Mutating an antibody Fv against ferrous iron transport protein A

The binder covers a surface of bacterial ferrous iron transport protein A made up of the N-terminus, a strand with its following loop and helix, and a helix and strand near the C-terminus. Nothing here is measured: all structures and outcomes are computed predictions.

Target sequence: MVLPLSHMNPGESARIVWIASDPGFKQHLNNLGVCPQEILTCIQNSPRHSMSAYHIRSLTIALRRESANEIFAEILSSRPN

Starting binder: VH: EVQLQESGPSLVKPSQTLSLTCSVTGDSITSGFSSWIRKFPGNKLEYMGYIGRSGSTNYHPSLKSRISITRDTSKNQYYLQLNSVTTEDTATYYCARGWLEYWGQGTSVTVSS VL: DIVLTQSPATLSVTPGDSVSLSCRASQSVSELLHWYQQKSHESPRLLIKYATLLDSGIPSRFSGSGSGTDFTLSINSVETEDFGMYFCQQFFSDVYTFGGGTKLEIK

In silico complex, binder last:
């Protein structure tokens, strides 16, 4: 299942498939190491769901929901079926 | 509830610039993509381009030389300019937002002398 | 550009029939494909998101399937309000494209 990062619950992991952000934000995400095929884990959603924290590689990053809505990832189970 | 409404002329002469406005209520235009799409006679849809959250634009390559999409965030409006129109630009023009979940009613534009 | 080819171009059916509409992409679009319905004199209406997810308020007789290059919209027991145009649309590339459409009409 491929969904926006904004649909992730804490503890879920996903592999980035496509970043549909406009060129300005796509460049910013690339600078953070947020790229297709990278795996990230949702750590926490803010109480109002306006921000979410993700673990990617050795970093923790925060994304606004608007940015998370534009990053598409395949949700990983503990064992993909 | 997000609502979109196109406005502008219904008739434009060849070689002139087509200018349309999309007025958005119920959501900020800085929260997602703001797109223009057109439907030709014969029911063919063409995605023309967008202005993204950062203000960066992306245009269909066939239109890149003559299209401009801009916005005014204080009015919550975004705009289409299409230069040097021909009769082949006759279409119904739609504004749409996000992953095209929200569409305006469409506005019919005829290019004719 | 990623070309989306919809087939058939026209599908004539009687209310109550079940139908499937095809959309084939010239290269993989993963699951980043939406389905739209457009009735005469109306704006397009989103039906299916991300290939398989029903949009809010869409009747359960609609379903989507597929991934990669081959996608199907299915309507189980067509109703009279379902006649109209159906389009697929991809956003996996920098240039978003629509399919040519399938017209669903009454027999």
């Amino acid at each position: 299942m491929v969904l926006p990062l904004s649909h992730m619950n804490p503890g879920e992991s996903a592999r980035i498939v496509w970043i549909a952000s406009d060129p300005g934000f796509k460049q910013h995400l690339n600078n953070l190491g947020v790229c297709p095929q990278e795996i990230l884990t949702c750590i926490q959603n803010s109480p109002r769901h306006s921000m979410s924290a993700y673990h990617i590689r050795s970093l923790t990053i925060a994304l606004r929901r608007e940015s998370a809505n534009e990053i598409f990832a395949e949700i990983l189970s503990s064992r993909p079926n | 509830e997000v609502q979109l409404q196109e406005s502008g002329p219904s008739l434009v002469k060849p070689s002139q610039t087509l200018s349309l406005t999309c007025s958005v209520t119920g959501d900020s235009i800085t929260s997602g993509f703001s797109s223009w799409i057109r439907k030709f006679p014969g029911n063919k849809l063409e995605y023309m381009g967008y202005i993204g959250r950062s203000g960066s634009t992306n245009y269909h390559p066939s239109l890149k030389s003559r299209i401009s999409i801009t916005r005014d965030t204080s009015k919550n409006q975004y705009y289409l300019q299409l230069n040097s129109v021909t009769t082949e630009d006759t279409a119904t023009y739609y504004c749409a937002r996000g992953w095209l979940e929200y569409w305006g009613q469409g506005t019919s534009v005829t290019v004719s002398s | 550009d990623i070309v989306l080819t919809q087939s058939p171009a026209t599908l004539s059916v009687t209310p109550g029939d079940s139908v499937s509409l095809s959309c084939r992409a010239s290269q993989s679009v993963s699951e980043l494909l939406h389905w739209y319905q457009q009735k005469s004199h109306e704006s397009p209406r989103l039906l299916i998101k991300y290939a398989t997810l029903l949009d809010s308020g869409i009747p359960s007789r609609f379903s989507g399937s597929g991934s990669g290059t081959d996608f199907t919209l299915s309507i189980n027991s067509v109703e009279t309000e379902d006649f109209g145009m159906y389009f697929c649309q991809q956003f996996f590339s920098d240039v978003y494209t629509f399919g040519g459409g399938t017209k669903l009409e009454i027999k």

Numbering is sequential along each chain. Binder residues carry the prefix VH or VL, and unprefixed residues are the target's. At the outset, VH faces A20 to F25 and the acidic stretch from E66 to E70, while VL faces M1 to P4 and W18. Both reach F72. Each design is built from and compared with the template, the best design so far.

Design 1. Would you expect VH F33→K / VH S54→Y to help the binder engage the target? Result: Yes, it is predicted to help, and this becomes the template. VH F33 lies against A20, S21 and D22; the lysine stays against A20 and hydrogen-bonds to its backbone. The tyrosine gives up serine's side-chain bond to D22 but keeps the backbone bond and rests on D22 and F25. VH G55 and VH S56 also gain hydrogen bonds to D22. A better grip on this acidic residue may explain the gain, though neither mutation can be credited alone.

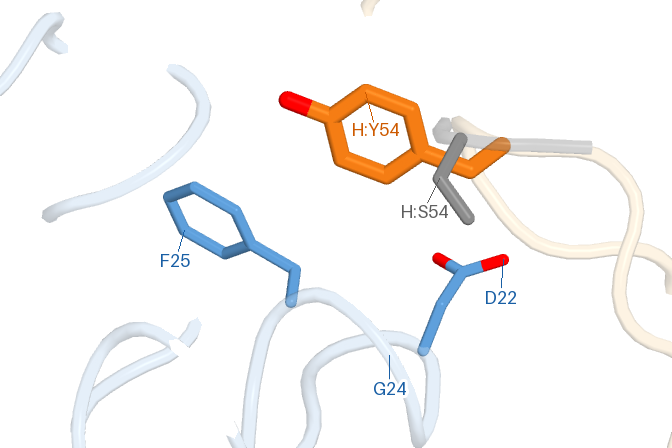
VH S54→Y beside D22, G24 and F25, with the old side chain gray, the new one orange and target residues blue. Each close-up shows one of several predicted models, with close polar atoms joined by dashes; only those that persist from model to model count as bonds in the text.

Design 2. Can VL F91→G be regarded as beneficial for engagement? Result: No, it is predicted to be highly detrimental. The phenylalanine sits against F72, and with glycine the binder has no reliable placement. Removing the ring probably leaves a hole in a hydrophobic contact and loosens CDR-L3.

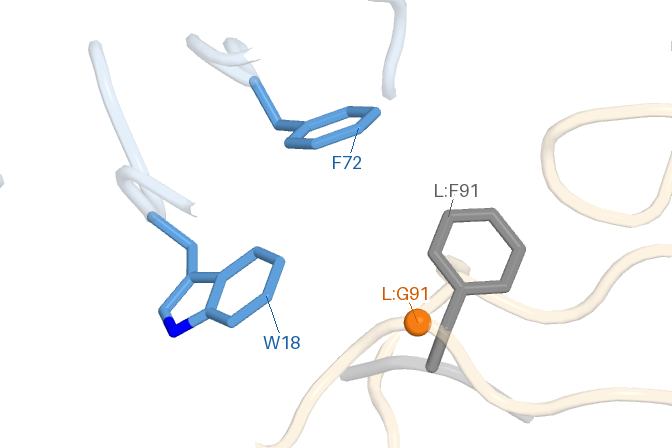
VL F91→G near W18 and F72.

Design 3. What would you expect from VH Y54→S / VL F91→G? Result: Expect much weaker binding. The rings that meet F25 and F72 are both removed, and no dependable complex emerges. The VL mutation does comparable harm alone, so this says little about the serine.

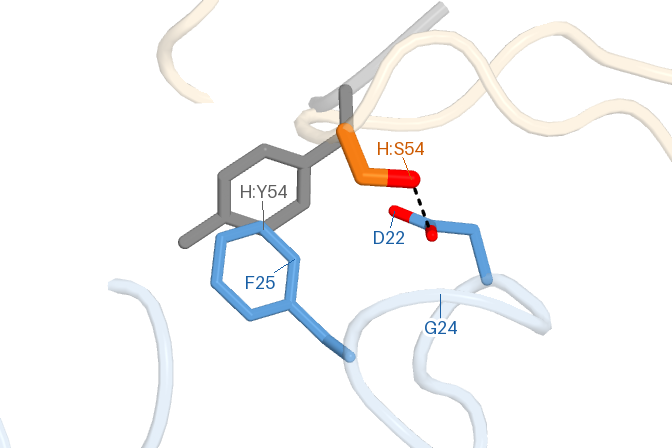
VH Y54→S near D22, G24 and F25.

Design 4. Would you expect VL D94→R to help engagement? Result: No, it should hinder it greatly. Neither side chain holds a steady target contact, although VH W99 loses touch with E70. The contacts do not explain so large a drop. The aspartate pairs with K26 in the starting design, so charge repulsion is one possibility.

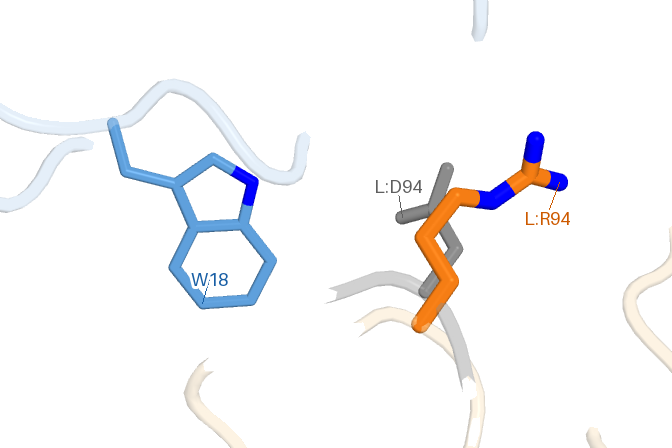
VL D94→R with W18 nearby.

Design 5. Is VH Y54→S / VH G98→Y beneficial? Result: No, the model finds it detrimental. Serine regains its side-chain bond to D22 but leaves F25, and VH G55 and VH S56 lose their backbone bonds to D22. The new tyrosine only grazes N69, where glycine has no lasting contact. The thinner network around D22 may be responsible, but the mutations' effects cannot be separated.

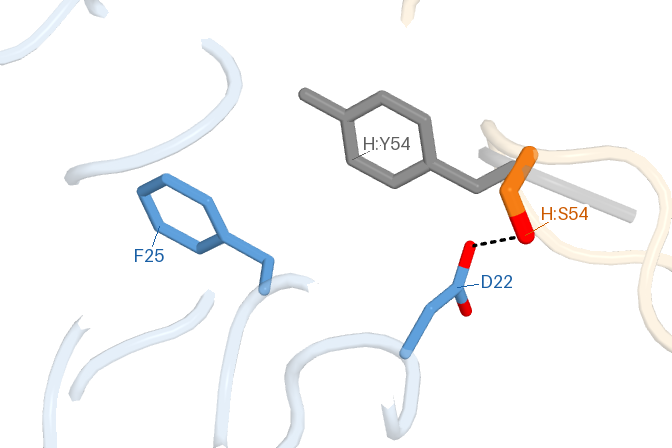
VH Y54→S beside D22 and F25.

Design 6. What would you expect if VH S56→G were applied? Result: Expect weaker binding. Glycine keeps the backbone bond to D22 but loses serine's side-chain bond and close fit. A small hydroxyl is a good partner for a carboxylate, and a new backbone bond from VL F92 to W18 apparently does not compensate.

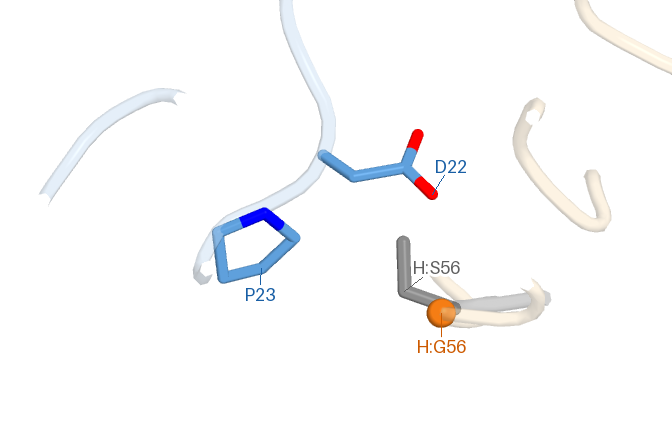
VH S56→G near D22 and P23.

Design 7. Should VL E31→W / VL D94→M help engagement? Result: No, it is predicted to hinder it severely. VL E31 lies along M1 and V2 and hydrogen-bonds to the V2 backbone, while VL D94 has no stable contact. The mutant cannot be placed with confidence. Tryptophan may crowd the N-terminus, but either mutation could be responsible, and both remove a negative charge.

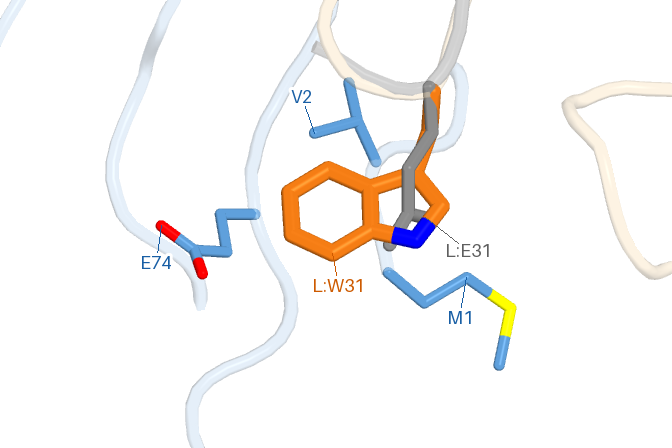
VL E31→W near M1, V2 and E74.

Design 8. Can VH G55→S / VL S30→V be regarded as beneficial? Result: Yes, it is predicted to be beneficial, and it becomes the template. VH S55 keeps glycine's backbone bond to D22. Valine settles against V2, which VL S30 only brushes. VL F92 also gains contact with W18, while VL Y50 leaves F72. The hydrophobic pairing of valines is a plausible cause, though it is not tested alone.

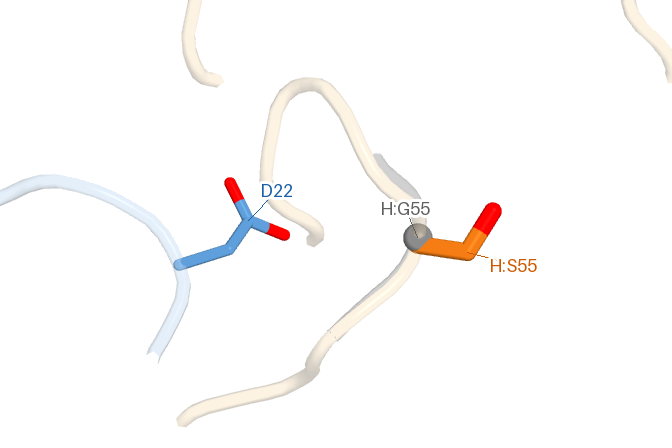
VH G55→S beside D22.

Design 9. What would you expect from VH R53→Q / VH W99→K? Result: Expect far weaker binding. The arginine reaches E66, hydrogen-bonds to S67 and forms a salt bridge with E70. The tryptophan covers A20, E70 and F72 and bonds to the N69 backbone. With both replaced, the model finds no convincing arrangement. Losing the charge pair, the broad ring or both could account for this.

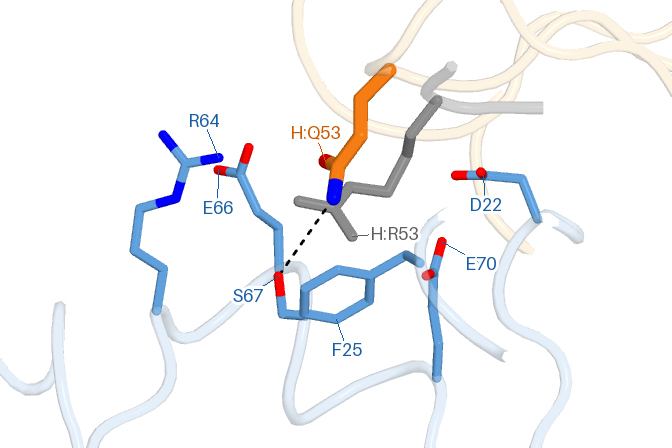
VH R53→Q near D22, E66, S67 and E70.

Design 10. Would you expect VH W99→Q to help? Result: No, it should hinder engagement badly. This mutation alone leaves the binder's position uncertain. Glutamine can donate a hydrogen bond, as tryptophan does to N69, so the missing ingredient is probably the large, flat ring spanning A20, E70 and F72.

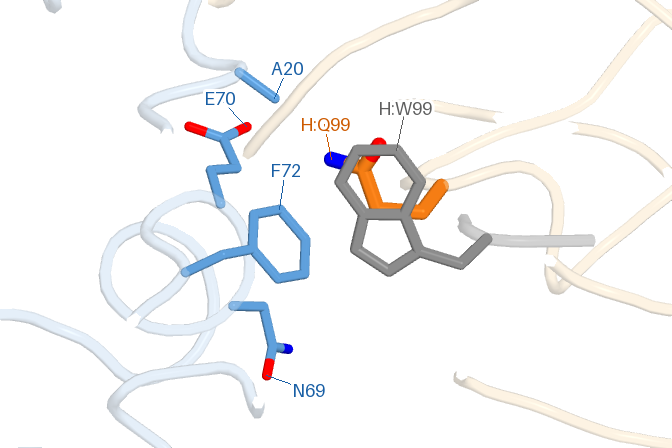
VH W99→Q near A20, N69, E70 and F72.

Design 11. Is VH Y54→Q / VL L53→M beneficial? Result: No, it is predicted to be inconsequential, and the template stays. Glutamine keeps the backbone bond and contact with D22 but loses F25. Methionine rests on M1 as leucine does. Unless opposing effects cancel, the contact with F25 seems dispensable.

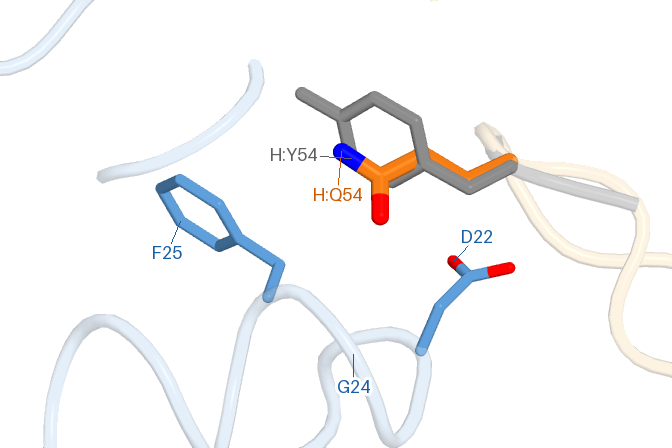
VH Y54→Q near D22, G24 and F25.

Design 12. What would you expect if VL T52→I were applied? Result: Expect roughly unchanged binding, so the mutation is not kept. Isoleucine lies against M1, which threonine hardly reaches. Chain ends are often mobile, which may be why this extra hydrophobic contact adds little.

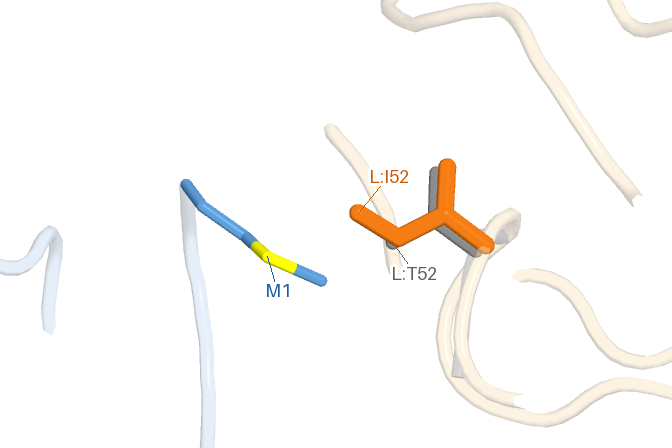
VL T52→I beside M1.

Design 13. Should VH W99→H / VL E31→Y help engagement? Result: No, it is expected to hinder it strongly. No trustworthy complex is obtained. Histidine offers a smaller ring to A20, E70 and F72, and tyrosine displaces the glutamate that bonds to the V2 backbone. Either could be the cause.

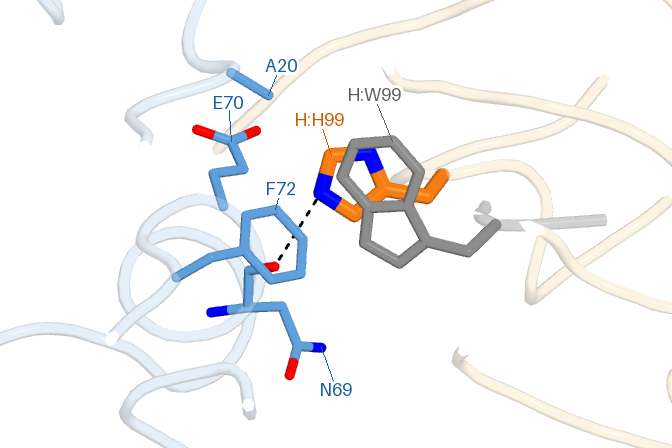
VH W99→H near A20, N69, E70 and F72.

Design 14. Can VH S55→A / VH S56→G be regarded as beneficial? Result: No, it is predicted to be very detrimental. Both backbone bonds to D22 survive and VL Y50 regains F72, but the side-chain bond and fit of VH S56 against D22 disappear. The drop exceeds that for VH S56→G on the earlier template, so alanine may add harm, though its contacts do not show how.

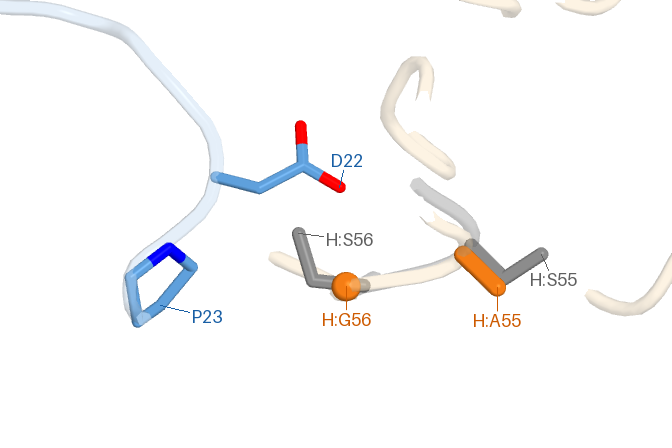
VH S55→A / VH S56→G near D22 and P23.

Design 15. What would you expect from VL S93→R? Result: Expect stronger binding; this becomes the template. Serine scarcely meets W18, whereas arginine lies against it, and VH W99 now reaches W18 too. Arginine's long chain and flat, charged tip suit an aromatic face, which may explain a gain that comes despite VH R53 losing its salt bridge to E70.

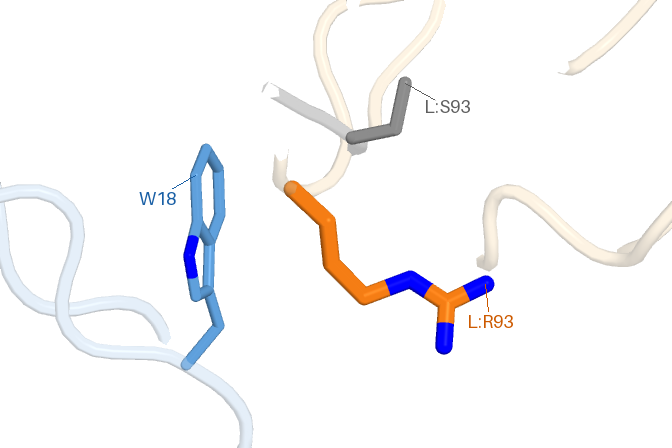
VL S93→R beside W18.

Design 16. Would you expect VH Y54→S / VH W99→Q to help? Result: No, it should greatly hinder engagement. Glutamine keeps only F72, giving up W18, A20, N69 and E70. Serine bonds to D22 and trades F25 for G24, while VH S55 and VH S56 lose their backbone bonds to D22. Given design 10, losing the tryptophan is probably enough, despite new VH contacts with D22, P23 and F25.

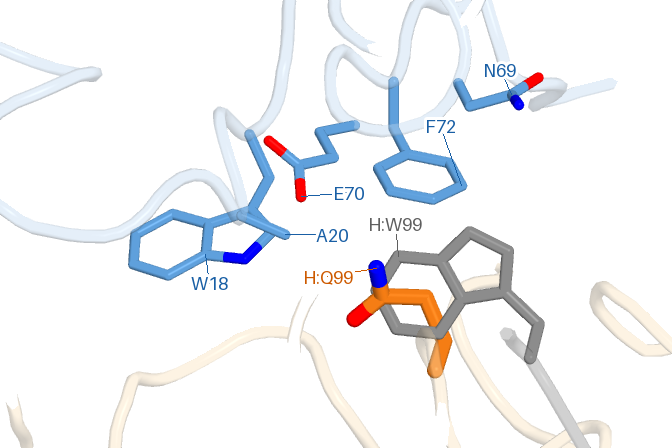
VH W99→Q near W18, A20, N69, E70 and F72.

Design 17. Is VH R53→K / VL F92→G beneficial? Result: No, the prediction is strongly detrimental. Lysine keeps the bonds to D22 and S67 and forms a salt bridge with E70, but leaves E66. Glycine loses phenylalanine's hold on V17 and W18, and VH S55 and VH S56 again lose backbone bonds to D22. Uncovering W18 is a plausible cause, but neither mutation is tested alone.

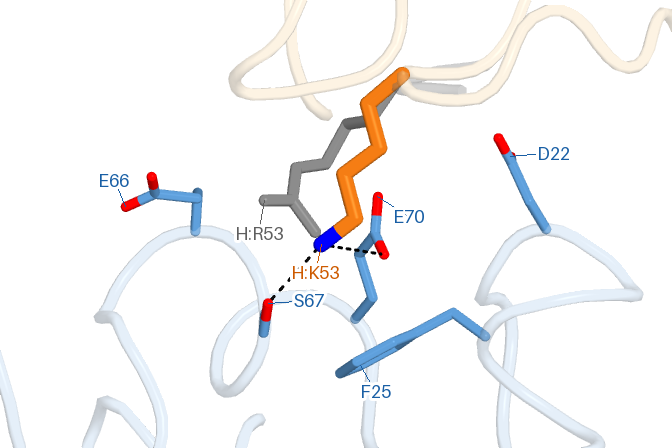
VH R53→K near D22, E66, S67 and E70.

The best overall is design 15, which carries VH F33→K / VH S54→Y / VH G55→S / VL S30→V / VL S93→R. It is predicted to be far better than the start, with a confidently modelled interface.

Final binder: VH: EVQLQESGPSLVKPSQTLSLTCSVTGDSITSGKSSWIRKFPGNKLEYMGYIGRYSSTNYHPSLKSRISITRDTSKNQYYLQLNSVTTEDTATYYCARGWLEYWGQGTSVTVSS VL: DIVLTQSPATLSVTPGDSVSLSCRASQSVVELLHWYQQKSHESPRLLIKYATLLDSGIPSRFSGSGSGTDFTLSINSVETEDFGMYFCQQFFRDVYTFGGGTKLEIK

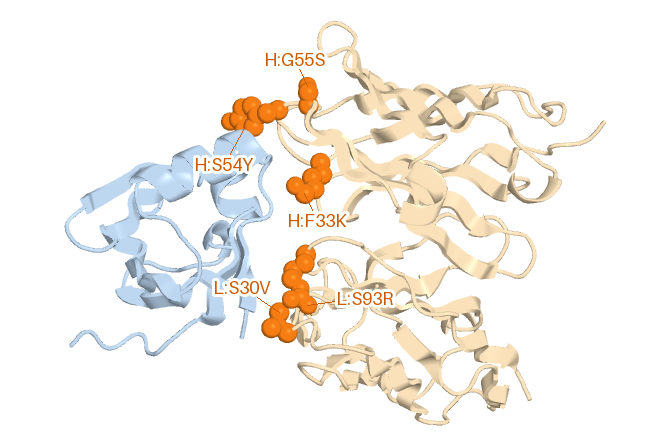
The final complex, with the target pale blue, the binder pale orange and side chains that differ from the start as orange spheres.

What does this target want from a binder? The predictions favor large aromatic side chains over the hydrophobic patch of W18, A20 and F72, most clearly VH W99 and VL F91. VL L32, VL F92 and VL Y96 add cover for W18, as does a long arginine at VL 93.

Around D22, they favor backbone hydrogen bonds from VH 53 to 56 and a serine hydroxyl at VH 56. Tyrosine or glutamine appears acceptable at VH 54, whereas each well-placed design that returns to serine loses neighboring bonds. The best model also sets positive side chains against the acidic helix, with VH R53 by E66 and E70 and VH K33 paired with E70. At the N-terminus it uses hydrophobic VL V30 and VL L53, with VL E31 bonding to the V2 backbone.

The predictions argue against shrinking VH W99 or VL F91, removing the VH S56 hydroxyl, or putting arginine at VL 94. Aromatics at VL 31 and glycine at VL 92 are suspect, though tested only alongside other mutations, and extra contact with M1 appears to offer little.